The target is a KOW domain-containing protein from Planctomycetota.

Target sequence: MPILDRETTVYPENLLADLAERDTTRKWWAVYTKARQEKAFVRQLEGMDVPFYLPLIPKDNLIRGRRVRSHIPLFTGYVFLFGTDEERVKGLTTNRVSTVIDVKDPQQLVTDLRNIATLIESDARLTIESRLEPGDPVRIKTGSMAGLEGTVVHRRGKTRLLVAVNMLQQGVSIEIEDFQVEPI

Starting binder sequence: GRLSFEEFVAAFEELVRRLAEREPDPEVRALLEENARTSRANVDEDFVRMVQAKLGDELEEAYAALQQ

Modelled complex:
């Protein structure tokens, strides 16, 4: 019965808002962990003071007749590590890493992760999108998600805003109305 | 070039030990030392290949230090 313990999804807390933009000694990696080891991996990273982002989304489960909310990785297997060469080696010492992917476009990654974090922190109903399709780039005009950038797509007769991590070609979508967005 | 499995394990253990020696935080140092002690049991050929591709220069330095 996994009742939610406090789960660190980002370290340090200001990673996406400040540190990633300001710190020139660190670089991004996309780490693919061994199956179901994402949370354990980031606990070790936090214990070693290695910056990371593990986007989690809520999932409701029925456990022994009781509804229990848990949080699961949005991108199964992936943790985004922001570190020096030494800090990246520290991650490898955990023995929870299957492979690592160099980040070719760090600025794009940071933009994508900020958009993901904004979307996750909203109350919107998220749909995981494992296959992306072309669409028009837009920005949300107003409200709690104002400034959020994504792509307008049409699925099952609905207009949706798709927010993706470009290097993974994966993301999430929410239902929107055309009046909520502007072209960019 | 490439290190054998036994050479890799020795080099990787030395690399981690060097990191632990430089680590000022005793709690982090202890985690690194524990990871160094257990690394042999957890390495396989896929891990070796991935690490050599990403950290080959660091491993060669560590292995050279062991040869002295």
């Amino acid at each position: 019965m996994p009742i939610l313990d406090r789960e660190t999804t980002v370290y340090p807390e200001n990673l996406l808002a400040d540190l990633a933009e300001r710190d020139t000694t660190r670089k991004w990696w996309a780490v693919y962990t061994k199956a179901r080891q994402e949370k354990a991996f980031v606990r070790q990273l936090e214990g070693m003071d290695v910056p990371f982002y593990l986007p989690l989304i809520p999932k409701d489960n029925l456990i022994r007749g009781r509804r229990v909310r848990s949080h699961i990785p949005l991108f199964t297997g992936y943790v985004f590590l922001f570190g020096t060469d030494e800090e990246r080696v520290k991650g490898l010492t955990t023995n929870r890493v299957s492979t690592v992917i160099d980040v070719k476009d760090p600025q794009q990654l940071v933009t994508d992760l900020r958009n993901i974090a904004t979307l996750i922190e909203s109350d919107a109903r998220l749909t995981i999108e494992s296959r992306l399709e072309p669409g028009d780039p837009v920005r949300i005009k107003t409200g709690s998600m104002a400034g959020l950038e994504g792509t307008v797509v049409h699925r099952r007769g609905k207009t949706r805003l798709l927010v993706a991590v470009n290097m993974l070609q994966q993301g999430v979508s929410i239902e929107i109305e055309d009046f909520q967005v502007e072209p960019i | 070039g490439r290190l054998s499995f036994e050479e890799f394990v020795a080099a990787f253990e030395e690399l981690v030990r060097r990191l632990a020696e430089r680590e000022p935080d005793p709690e982090v140092r202890a985690l690194l030392e524990e990871n160094a002690r257990t690394s042999r049991a957890n390495v396989d050929e896929d891990f070796v290949r991935m690490v050599q591709a990403k950290l080959g220069d660091e491993l060669e330095e560590a292995y050279a230090a062991l040869q002295q």

All structures and changes in binding described here are computed by a model, not measured.

The first mutant is Leu19Lys/Leu32Tyr/Ser39Gln. In the starting binder, our running best, Leu19 rests on the target's Glu86 and Val89, Leu32 meets its Lys90, and Ser39 has no steady contact. With these swaps in place, the binder is predicted to fall far short of the running best. The model cannot place it reliably. Losing two nonpolar contacts may be responsible, but the swaps cannot be judged separately.

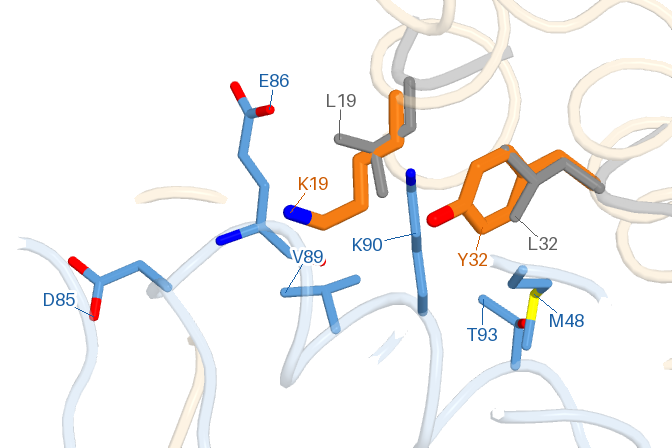
Leu19Lys and Leu32Tyr overlaid on the earlier pose near target Glu86, Val89 and Lys90, with old side chains gray, new ones orange and target residues blue. Dashes in these pictures mark polar contacts in a single prediction; some don't hold up in repeat predictions, and the text doesn't count them.

Glu23Asn changes a binder loop residue that forms a salt bridge with target Lys90. This variant is expected to lose affinity. Its pose is uncertain, but asparagine is shorter and neutral, so the missing charge pair is a likely cause.

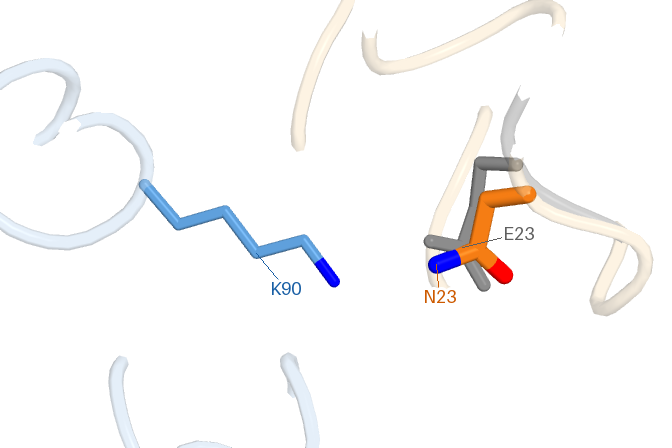
Glu23Asn beside target Lys90.

Leu19Ala/Glu23Lys/Asp25Pro alters the leucine on target Glu86 and Val89, the glutamate paired with target Lys90, and an aspartate near the like-charged target Asp49. If these swaps go ahead, the running best is predicted to remain by far the better binder. No dependable pose emerges. Lost packing and a lysine facing a lysine could outweigh any relief from removing the aspartate.

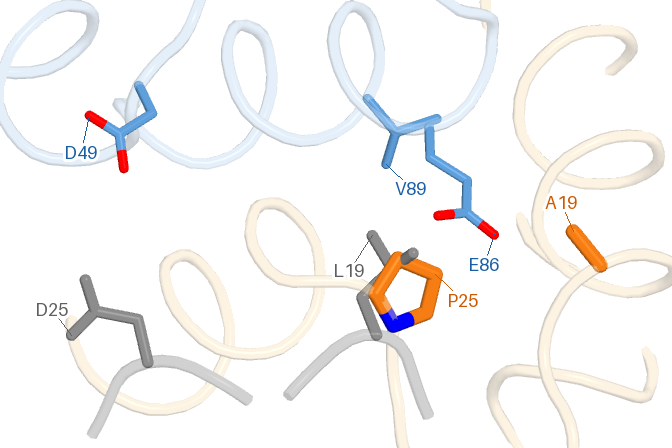
Leu19Ala and Asp25Pro on the earlier pose, with target Asp49, Glu86 and Val89.

Arg22Tyr replaces a residue in the binder's first helix that makes a salt bridge to target Glu86. Predicted affinity stays about the same, and the swap is not kept. The tyrosine has no steady target contact, while binder Asn35 gains a hydrogen bond to target Gln44. The bridge may be dispensable, or the new bond may offset its loss.

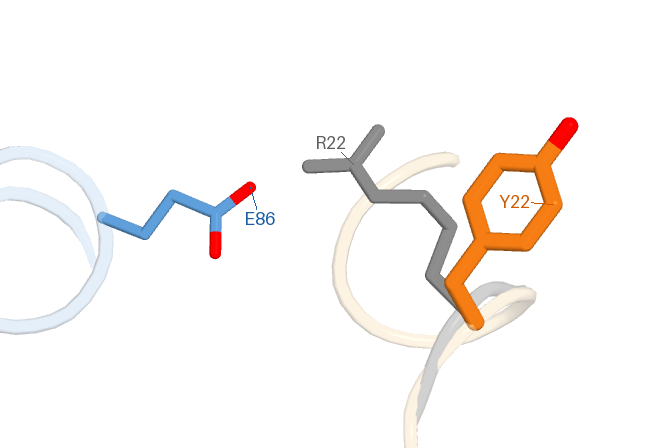
Arg22Tyr beside target Glu86.

Phe12Tyr adds a hydroxyl to a first-helix ring lying against target Leu92 and Thr93. Compared with the running best, it is predicted to reduce affinity. The new contacts are unresolved, but burying a hydroxyl without a hydrogen-bond partner could be costly.

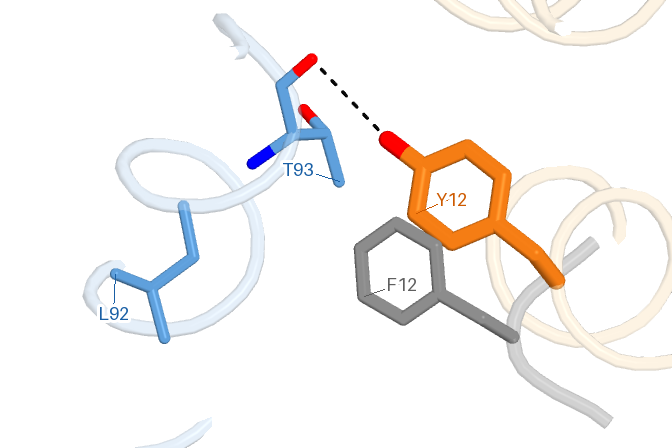
Phe12Tyr with target Leu92 and Thr93.

Lys54Leu, in the binder's third helix, replaces a lysine that touches target Val100 and forms a salt bridge with target Asp102. With Lys54Leu in place, the modelled binder appears to outbind the running best. Leucine keeps the Val100 contact and adds target Trp29, although the bridge goes and binder Met50 leaves target Leu92. Nonpolar packing seems worth more here than the charge pair. This mutant becomes the running best.

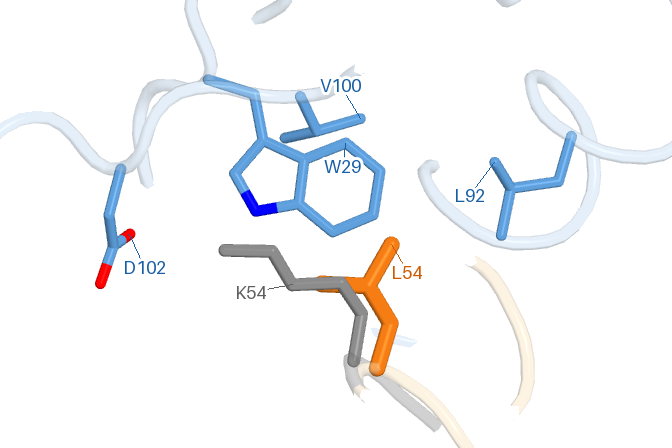
Lys54Leu among target Trp29, Leu92, Val100 and Asp102.

Val16Ala shortens a first-helix side chain that sits against target Thr93. The variant is expected to lose affinity relative to the new running best. The model settles on no clear pose; alanine may cover the threonine less well in this setting.

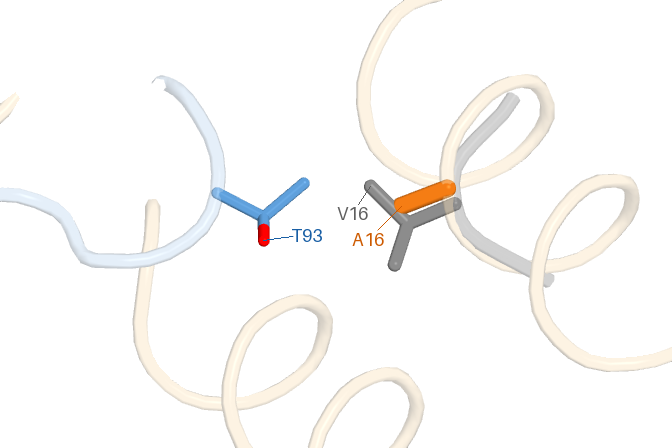
Val16Ala beside target Thr93.

Phe12Leu trades the ring on target Leu92 and Thr93 for a smaller aliphatic group. If it goes ahead, the running best is predicted to be much the stronger binder. No reliable complex is found, suggesting that being hydrophobic is not enough at this position.

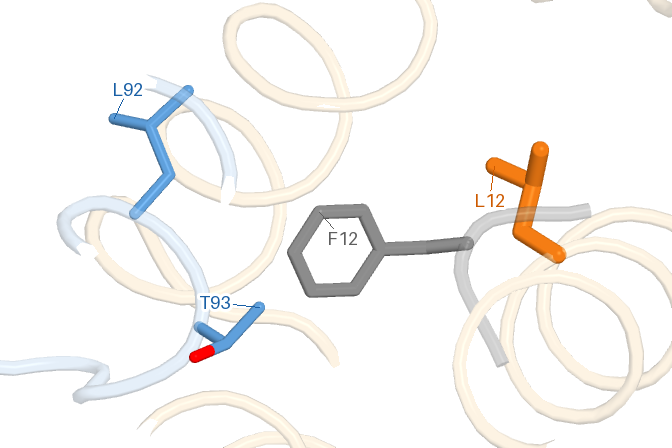
Phe12Leu on the earlier pose, with target Leu92 and Thr93.

Leu55Gln puts an amide where the binder's third helix touches target Val89. Predicted affinity goes down sharply. The mutant cannot be positioned with confidence, plausibly because a polar group must shed water to lie against valine and gains no hydrogen bond from that side chain.

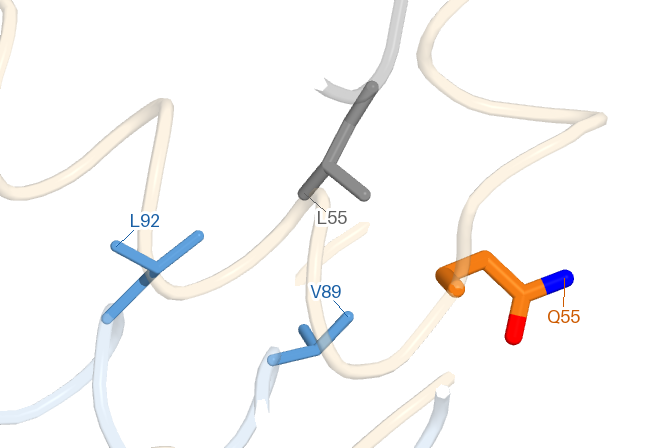
Leu55Gln on the earlier pose, near target Val89 and Leu92.

Met50Ala trims a third-helix residue that now reaches target Val97 and Thr99. Compared with the running best, it is predicted to reduce affinity greatly. Its placement is unclear, but a lone methyl group probably cannot span the distance that methionine does.

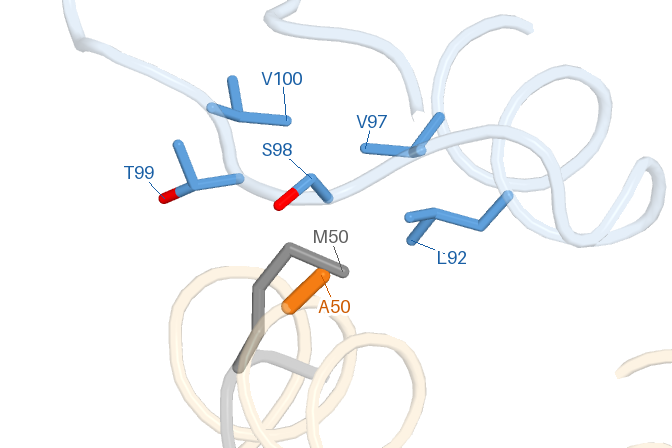
Met50Ala with target Leu92, Val97 and Thr99.

Phe12Ile puts a branched side chain in place of the ring against target Leu92 and Thr93. With it, the binder is predicted to underperform the running best by a wide margin. There is no trustworthy pose. Alongside the leucine result and the milder loss with tyrosine, this points to a preference for a broad, nonpolar aromatic ring.

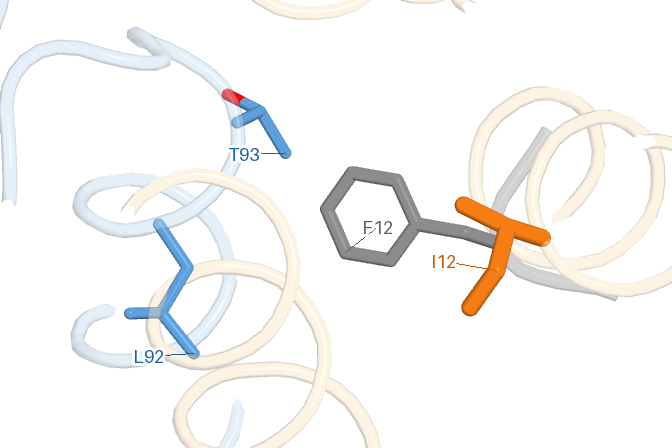
Phe12Ile on the earlier pose, with target Leu92 and Thr93.

Arg22Thr replaces the arginine paired with target Glu86. The variant is expected to lose a great deal of affinity. Its contacts cannot be assigned, and the broken bridge alone is a poor explanation, since tyrosine is tolerated. Threonine is short and branches near the backbone, which may unsettle the binder's helix.

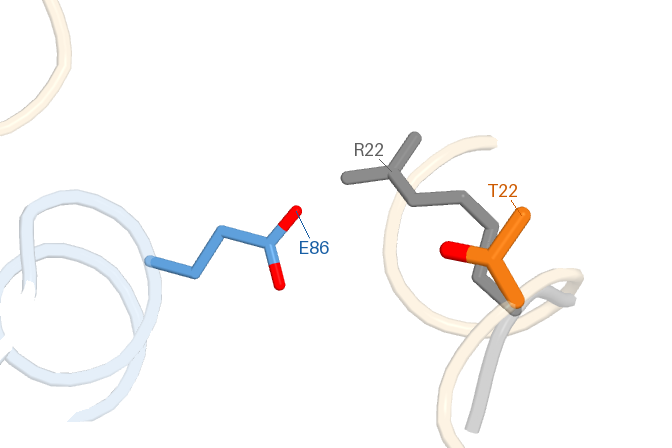
Arg22Thr on the earlier pose, beside target Glu86.

Val16Ala/Leu31Ile/Val48Ala changes one residue in each binder helix. Val16 touches target Thr93, Leu31 touches target Met48, and Val48 has no steady target contact. If these swaps go ahead, the running best is predicted to be far outperformed. Ala16 only grazes Thr93, Ile31 covers target Gly47 as well as Met48, and Ala48 still lacks a steady contact. Binder Leu19 also gains target Lys90.

The helices may seat differently, but these modest contact changes do not explain so large a gain, and no single swap can take the credit. Val16Ala alone is unfavorable, so a swap that loses by itself can still belong to a favorable set. All three are carried forward with Lys54Leu as the running best.

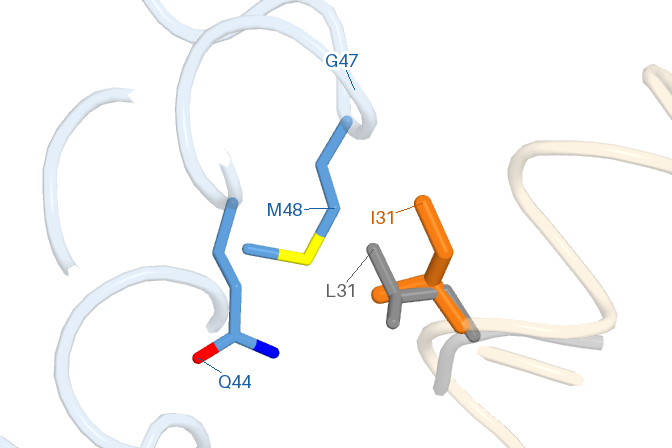
Leu31Ile with target Gln44, Gly47 and Met48.

Leu19Gln/Leu32Asn/Leu54Lys makes three binder leucines polar. Leu19 lies on target Glu86, Val89 and Lys90, Leu32 on target Met48 and Lys90, and Leu54 on target Trp29 and Val100. Predicted affinity drops steeply. No convincing pose remains, probably because several nonpolar contacts are weakened together. Even charged target residues offer carbon chains for a leucine to lean on.

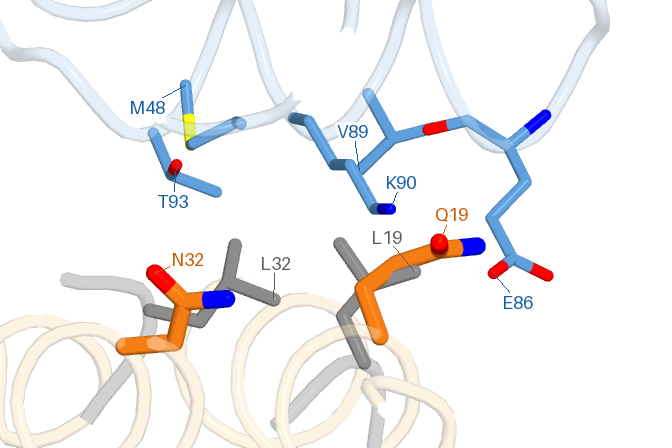
Leu19Gln and Leu32Asn on the earlier pose, near target Met48, Glu86, Val89 and Lys90.

Leu55Tyr enlarges the binder side chain that now meets target Val89 and Leu92. Compared with the running best, it is predicted to reduce affinity severely. The bound arrangement is uncertain. Since glutamine also fares poorly, the site seems to need a compact, fully nonpolar group.

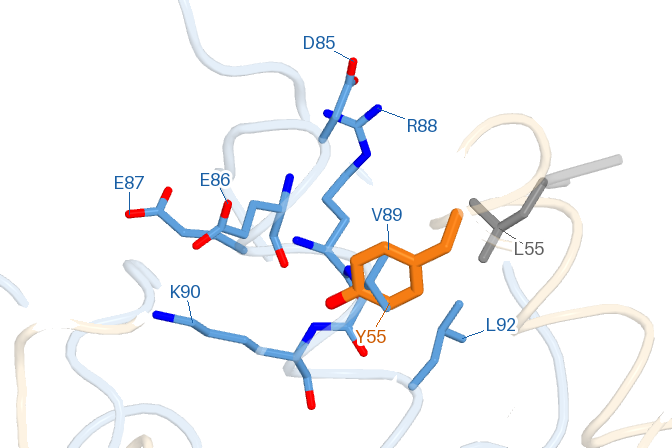
Leu55Tyr on the earlier pose, near target Asp85, Arg88, Val89 and Leu92.

Leu19Met/Ile31Leu/Leu54Val exchanges hydrophobic residues for others. Binder Leu19 contacts target Glu86, Val89 and Lys90, Ile31 contacts target Gly47 and Met48, and Leu54 contacts target Trp29 and Val100. With these swaps in place, the modelled binder appears to underperform the running best. Met19 and Leu31 keep the same partners, while Val54 holds Trp29 but loses Val100. Its shorter reach is a plausible cause, though the other swaps may contribute.

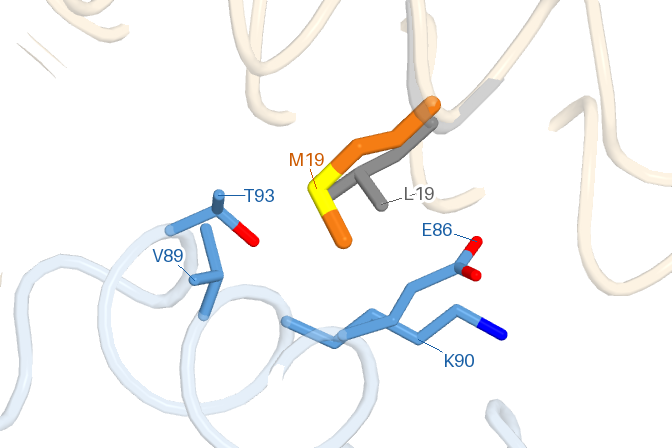
Leu19Met among target Glu86, Val89, Lys90 and Thr93.

Leu19Met/Asn42Asp/Leu55Gln changes the leucine on target Glu86, Val89 and Lys90, the asparagine against target Asn95, and the leucine on target Val89 and Leu92. The variant is expected to lose much of its affinity. The model gives no firm pose. Leu55Gln, already damaging alone, could account for this, leaving the other swaps' effects unknown.

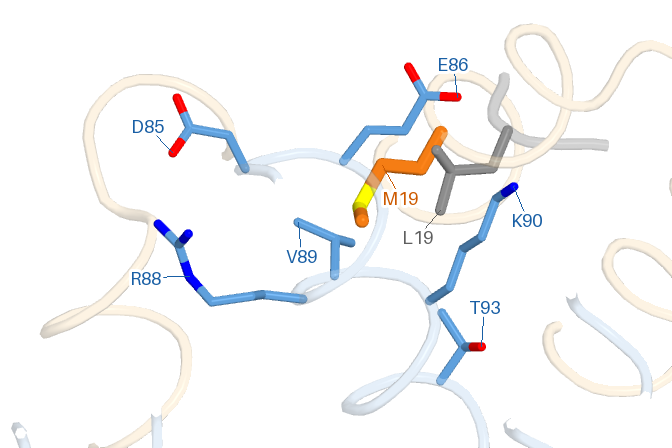
Leu19Met on the earlier pose, near target Glu86, Val89 and Lys90.

The best design overall is Val16Ala/Leu31Ile/Val48Ala/Lys54Leu. It has a confidently modelled interface and is predicted to bind far better than the start.

Final binder sequence: GRLSFEEFVAAFEELARRLAEREPDPEVRAILEENARTSRANVDEDFARMVQALLGDELEEAYAALQQ

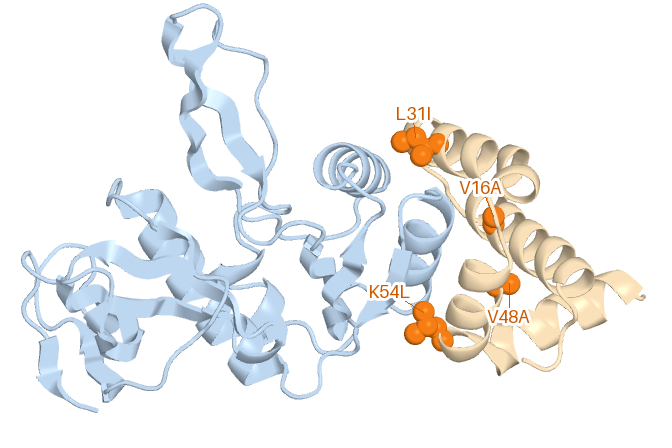
The final complex, with the target pale blue, the binder pale orange and side chains that differ from the start as orange spheres.

The predictions favor a binder that covers target Val89, Leu92 and Thr93 with well-fitted nonpolar side chains: phenylalanine at binder position 12, leucine at 55 and, judging from combined swaps, leucine at 19. Along the target's strands, they favor a long methionine at binder position 50 against Thr99, and leucine at 54 reaching both Trp29 and Val100. Binder Ile31 and Leu32 cover target Met48, with Ile31 supported as part of a set with Ala16 and Ala48.

Among polar contacts, the predictions favor keeping binder Glu23 opposite target Lys90, whereas binder position 22 accepts arginine or tyrosine. They argue against threonine at 22, polar groups in place of the interface leucines, removing or hydroxylating the ring at 12, and trimming Met50 or Val16 to alanine on its own.